# Mutating a minibinder against a carboxymuconolactone decarboxylase family protein

The target was a bacterial carboxymuconolactone decarboxylase family protein.

Target sequence: MPTQKLPIPFQQFTQRFPEAHAAYERLGEACHASGPLQAKTRELVQLGMAIGIRSEGAVHAHVRKALEAGASPEEIRHAVLLGLPTLGWPTTVAAFTWIGDILKSRPKPHTKKRVRV

Starting binder: SYDFSNPDVMENFLDMFNFMLERASVEALSVGLPEEDKEFLRQVRAAYEAGDEARMRELIKAAFQ

Computed backbone of the complex, before any changes:
Amino acid sequence: MPTQKLPIPFQQFTQRFPEAHAAYERLGEACHASGPLQAKTRELVQLGMAIGIRSEGAVHAHVRKALEAGASPEEIRHAVLLGLPTLGWPTTVAAFTWIGDILKSRPKPHTKKRVRV
Amino acid sequence: SYDFSNPDVMENFLDMFNFMLERASVEALSVGLPEEDKEFLRQVRAAYEAGDEARMRELIKAAFQ
């Protein structure tokens, strides 16, 4: 599969088409500003869209943005699971592995009961 | 299929099943699946309840490799 391993790098797109890239960025900013969704909700919705189109890079980006906006790892996992009835197991499994790439790069949350000695 | 020579792949699957099985029944997760996939999920559930991670790893590898 000669082309499966050749994704067009984001850097190549921005270097070759800087005006289109700038327009794309302005559109994103306008869409963010035009409605009432809080940042966490917005990023989780966009995570769901990224999963639906099977964009690993967009999934990674929106997981990072969701974490920055205060989403917990559990909320992000739940957002992925919500897609199961619509997207099916193959896409949902892939999405779980993609979010895992980001969630594993974070310190693990402390889940232990406090010591009462 | 997935490449389990990368240990991160198996860890992502374990995180997925731990999350899902803590919160949902096999019956709910398996709606619309063929019987062989339902049986796979029952086996993963049984290993999960027994705390048998080695068995979960074996089942996952067989199903997704």

All structures and changes in binding were predicted by computation, and none was checked by measurement.

## 1. D15P/L41Q

D15, in the binder's first helix, formed a salt bridge with target K104, while L41, in the third, packed against target W89. The model suggested that D15P/L41Q left affinity far lower than before. No reliable pose emerged. Proline can disrupt a helix and glutamine makes a hydrophobic contact polar, so either could have been responsible.

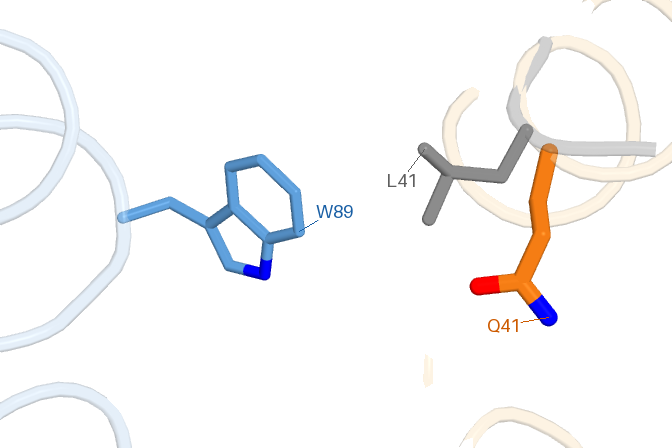
L41Q near target W89, overlaid on the earlier pose, with the old side chain gray, the new one orange and target residues blue. Only one of the repeated predictions is pictured each time, with dashes for its possible hydrogen bonds; the text goes by what most predictions agree on, which may be fewer bonds.

## 2. N12H/L41I

Binder N12, in the first helix, hydrogen-bonded to target K104 and the backbone of T97, and lay against both and G100. L41 touched target W89. Computationally, the mutant bound comparably to the incumbent, which was retained. H12 still met T97 and G100 but hydrogen-bonded to target D101 instead, and binder D15 lost its salt bridge. I41 kept the W89 contact. Similar packing and an exchange of polar partners may have evened out.

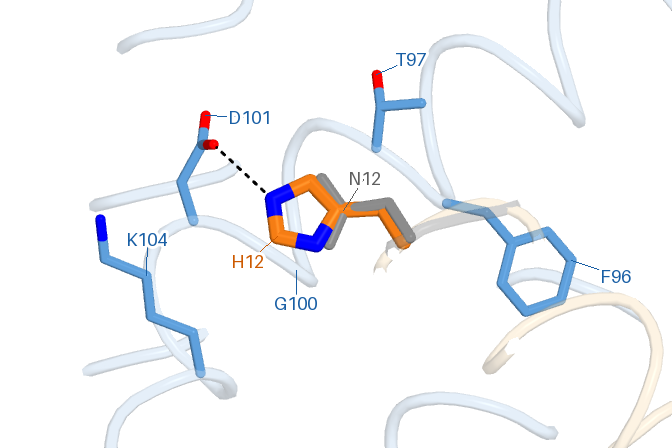
N12H beside target F96, T97, G100, D101 and K104.

## 3. F19E/M20W

Both positions lay in the binder's first helix. F19 contacted target E74, R77, H78, L81 and F96, and M20 contacted target L81, W89 and F96. Predicted binding with F19E/M20W went sharply downward. The complex could not be modelled with confidence. A charge on this largely hydrophobic patch and crowding by tryptophan were both plausible causes.

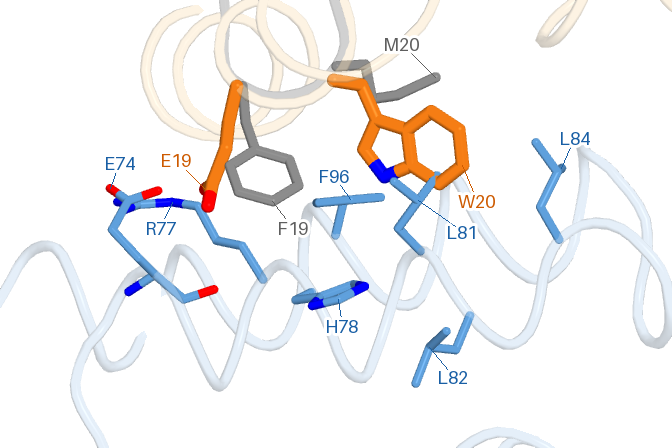
F19E/M20W overlaid on the earlier pose, with target E74, R77, H78, L81, L82, L84 and F96.

## 4. F13T/R23N

Along the binder's first helix, F13 rested on target V93 and R23 paired with target E74. Modelled binding worsened greatly with F13T/R23N. No dependable pose was found. The mutant gave up an aromatic ring and a positive charge together, so their costs could not be separated.

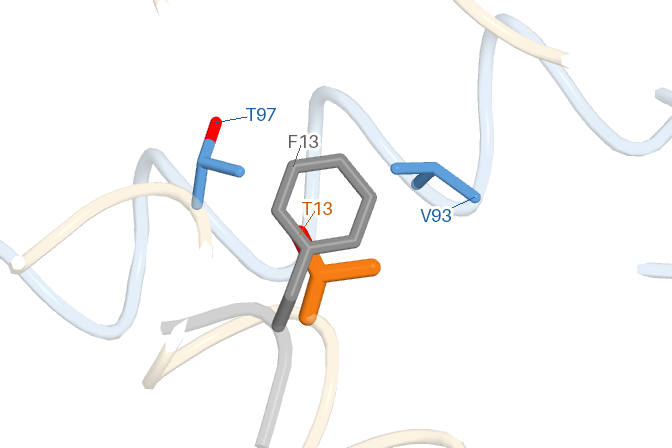
F13T near target V93 and T97.

## 5. A28E

A28, in the binder's second helix, had no consistent contact with the target. The model suggested that A28E left affinity much lower than before. The binder's placement became uncertain, which the contacts did not explain. A larger, charged side chain may have disturbed the binder's own fold.

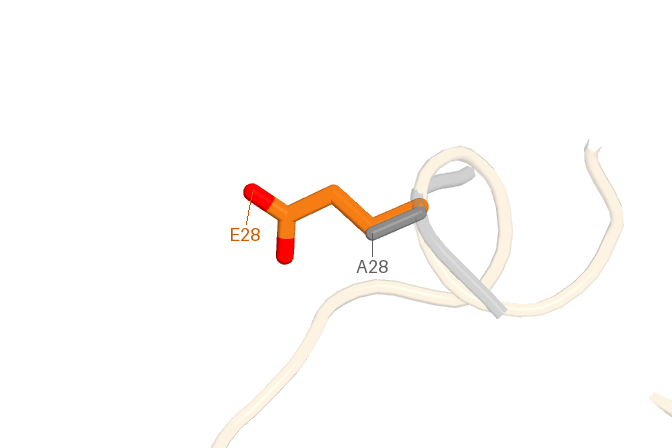
A28E, with no target residue close enough to be drawn.

## 6. M20F

Binder M20 lay against target L81, W89 and F96. Computationally, M20F bound very unfavorably compared with the incumbent. F20 kept all three partners and added target T92, and binder L29 began packing on W89. However, binder N12 lost both its hydrogen bond and its packing with target T97. The rigid ring may have been too bulky for the rest of the helix to sit properly.

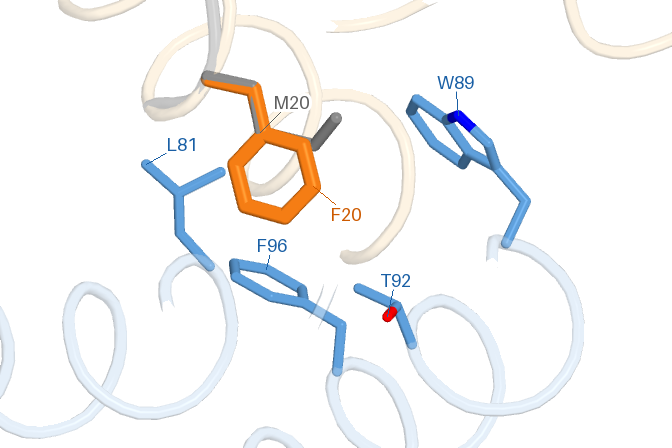
M20F among target L81, W89, T92 and F96, with the old binder overlaid on the new pose.

## 7. R23Y

R23, late in the binder's first helix, made a salt bridge with target E74. With R23Y, the predicted direction of binding was downward. Y23 lay against E74 and hydrogen-bonded to it. At target K104, binder D8 gained a backbone hydrogen bond and D15 lost its salt bridge. A neutral hydroxyl was probably a poorer partner for the glutamate than arginine's positive charge.

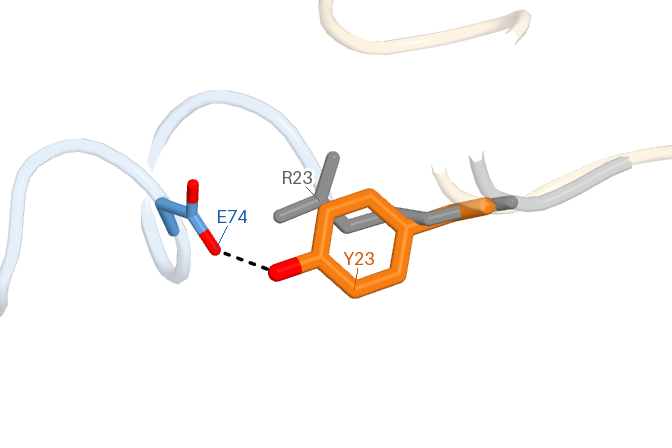
R23Y beside target E74.

## 8. F19S

The ring of binder F19 touched target E74, R77, H78, L81 and F96. Modelled binding worsened severely with F19S. No convincing pose remained. Small, polar serine presumably could not cover the surface that phenylalanine had buried, and this single mutation pointed to F19 as an anchor.

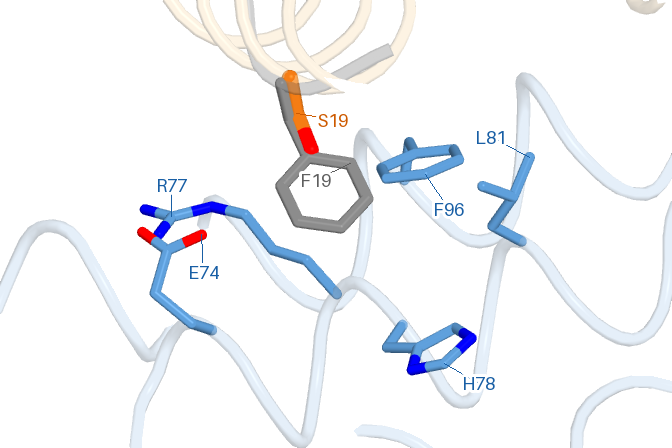
F19S overlaid on the earlier pose, with target E74, R77, H78, L81 and F96.

## 9. Y2L/E11R

Y2, in the binder's opening loop, sat on target V93. E11, in the first helix, touched target K104 and shared a backbone hydrogen bond with it. The model suggested that Y2L/E11R left affinity far below the incumbent's. It gave no trustworthy pose. Losing the ring at V93 could have hurt, as could placing a positive charge beside a lysine.

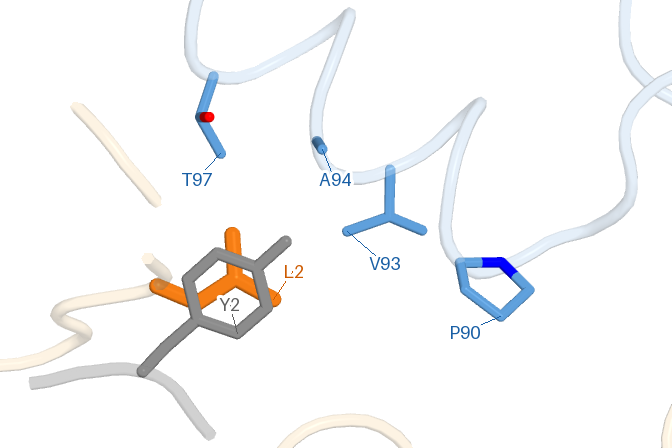
Y2L near target P90, V93, A94 and T97.

## 10. M20L/A24L

Binder M20 contacted target L81, W89 and F96, while A24, in the loop after the first helix, had no steady partner. Computationally, M20L/A24L bound favorably compared with the incumbent and replaced it. In a shifted pose, L20 packed on W89 and F96, and L24 took over L81. Binder L29 gained packing on W89, F17 lost it, and D15 lost its bridge to target K104. Two leucines may have covered the hydrophobic patch better than methionine and alanine, though neither was tested alone.

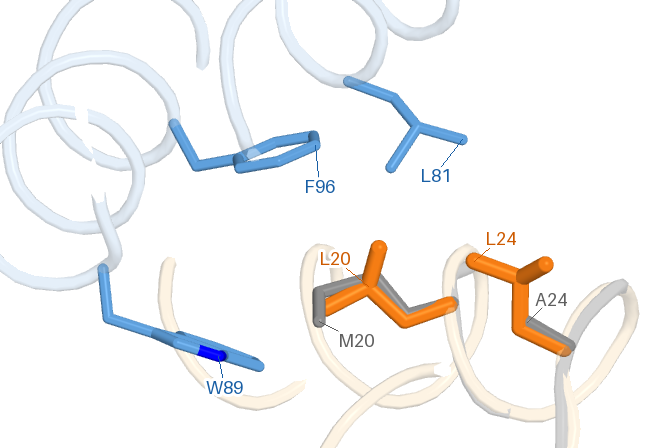
M20L/A24L with target L81, W89 and F96, the old binder overlaid on the new pose.

## 11. F13T

In the incumbent, now carrying M20L/A24L, binder F13 still packed against target V93. Predicted binding with F13T went steeply downward. The pose could no longer be assigned reliably. Threonine is short, polar and a poor helix former, so it probably weakened the contact, the helix or both. It may therefore have been enough to explain mutant 4.

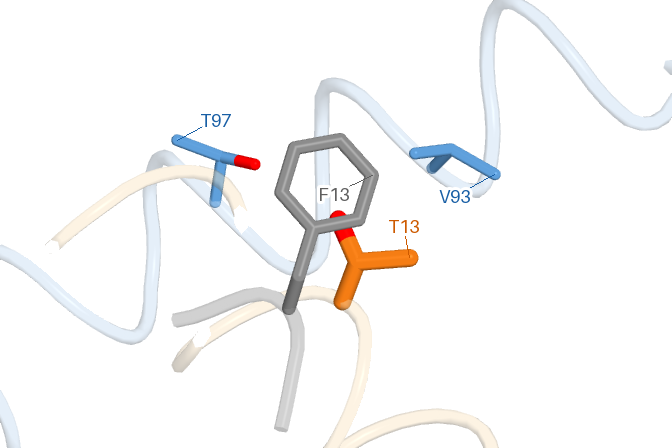
F13T beside target V93 and T97.

## 12. Y2M/E53Q

Binder Y2 touched target V93, and E53, in the binder's fourth helix, made no lasting target contact. Modelled binding worsened greatly with Y2M/E53Q. No credible pose was obtained. As in mutant 9, the loss of the tyrosine ring was a possible cause, but the second mutation prevented a firm attribution.

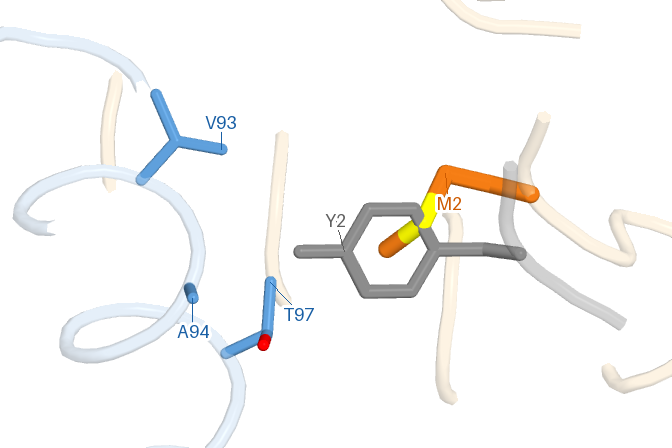
Y2M near target V93, A94 and T97.

## 13. E11M/L33K

Binder E11 had no stable target partner in this incumbent, while L33, in the loop after the second helix, packed on target W89. The model suggested that E11M/L33K left affinity much lower than before. The binder shifted, with M11 only grazing target S105 and K33 still against W89. Lysine may have suited that hydrophobic contact poorly, or losing the glutamate may have weakened attraction to the target's basic tail.

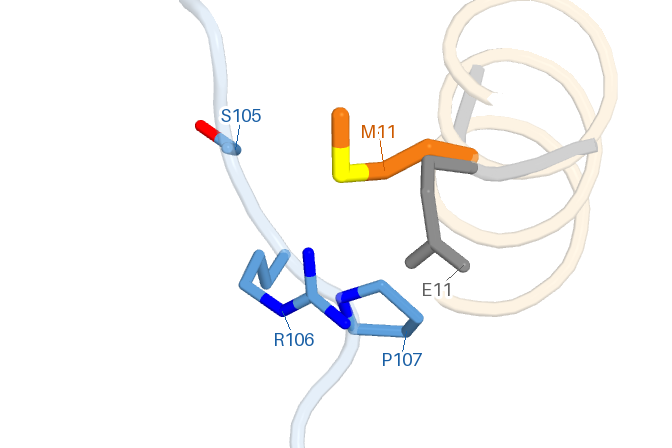
E11M near target S105, R106 and P107.

## 14. M16F

M16, midway along the binder's first helix, lay on target V93 and F96. Computationally, M16F bound far less favorably than the incumbent. F16 also reached target W89 and T92, but the pose moved: binder F17 regained W89 and L20 lost F96. As with M20F, a bulky ring appeared to add contacts of its own while spoiling the fit elsewhere.

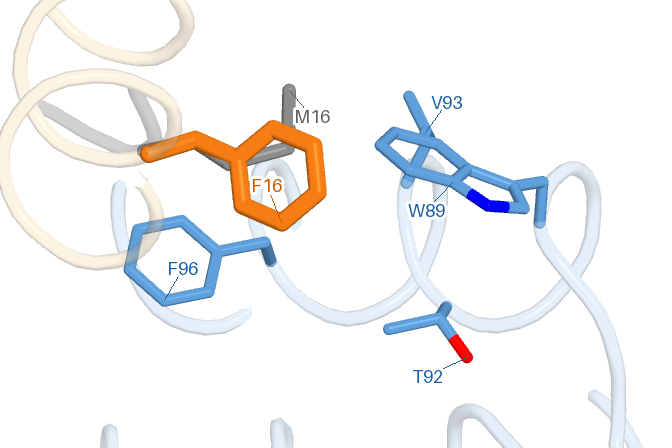
M16F among target W89, T92, V93 and F96.

## 15. N18Y

N18, in the binder's first helix, made no regular contact with the target. With N18Y, the predicted direction of binding was upward, and this mutant became the incumbent. Y18 packed on R106 and P107 in the target's C-terminal tail. Binder D15 gained a salt bridge with R106, F19 reached P107, and E22 met target P109. Aromatic rings stack well against arginine and proline, so the tyrosine probably helped settle the tail along the helix.

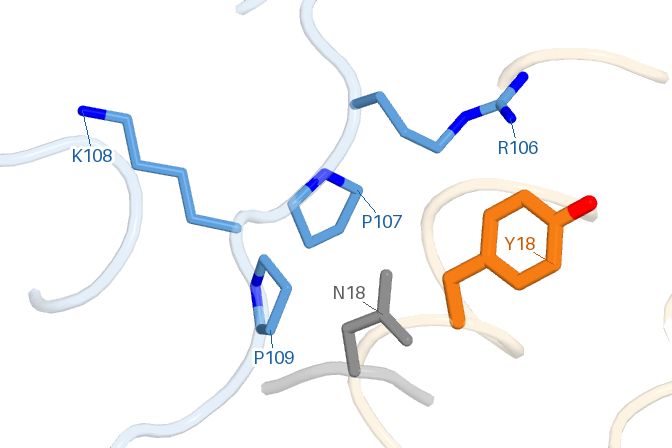
N18Y beside target R106, P107, K108 and P109.

## 16. Y2I/F19H

Binder Y2 rested on target V93, and F19 now touched target E74, R77, L81, F96 and P107. Modelled binding worsened drastically with Y2I/F19H. The binder had no well-defined pose. Histidine is smaller and more polar than phenylalanine, so the loss agreed with the results for F19E and F19S, although Y2I could also have contributed.

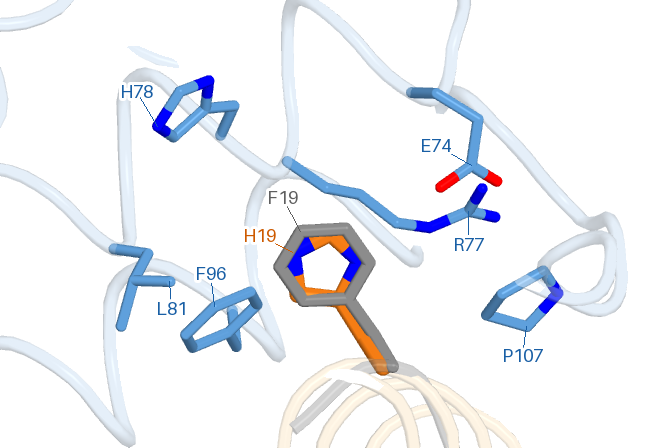
F19H overlaid on the earlier pose, with target E74, R77, H78, L81, F96 and P107.

## The best design and what the target favors

The best design was mutant 15, carrying N18Y/M20L/A24L. It was predicted to bind far better than the starting binder, with a confidently modelled interface.

Final binder: SYDFSNPDVMENFLDMFYFLLERLSVEALSVGLPEEDKEFLRQVRAAYEAGDEARMRELIKAAFQ

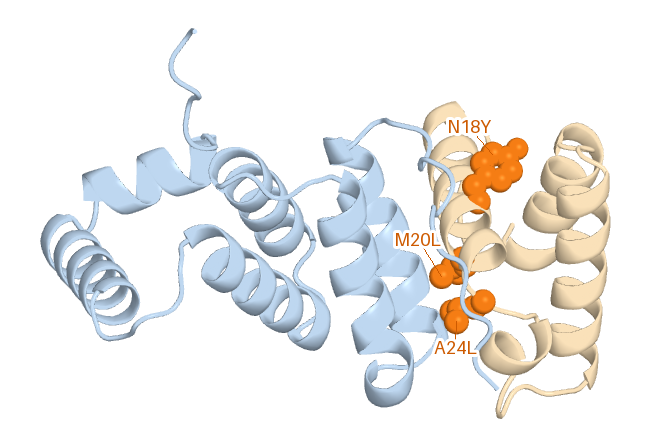
The final complex, with the target pale blue, the binder pale orange and the side chains that differ from the start as orange spheres.

The predictions favored a closely fitted hydrophobic face, mostly on the binder's first helix, against target L81, W89, V93 and F96. Phenylalanine suited binder positions 13 and 19, where every mutant with a polar replacement fared much worse. Methionine at 16 and the leucine pair at 20 and 24 suited the surface between the target's L81 and V93, whereas phenylalanine at 16 or 20 was strongly disfavored despite touching more residues. Binder L29 and L33 also covered W89, and Y2 and F64 covered V93. Keeping Y2 and L33 looked prudent, although neither was mutated alone.

Around that core, the predictions favored tyrosine at binder position 18 against target R106 and P107, and arginine at 23 opposite target E74. In the final model, acidic binder residues met the target's basic tail: D8 paired with K104, E22 with K113, and E11, D15 and E53 with R106. None of these bridges was tested individually. Histidine at binder position 12 and isoleucine at 41 were tolerated together.

The changes to avoid, by these predictions, were polar side chains in place of the two phenylalanine anchors, extra bulk at 16 or 20, loss of the positive charge at 23, and glutamate at 28, even though that position had no steady contact with the target.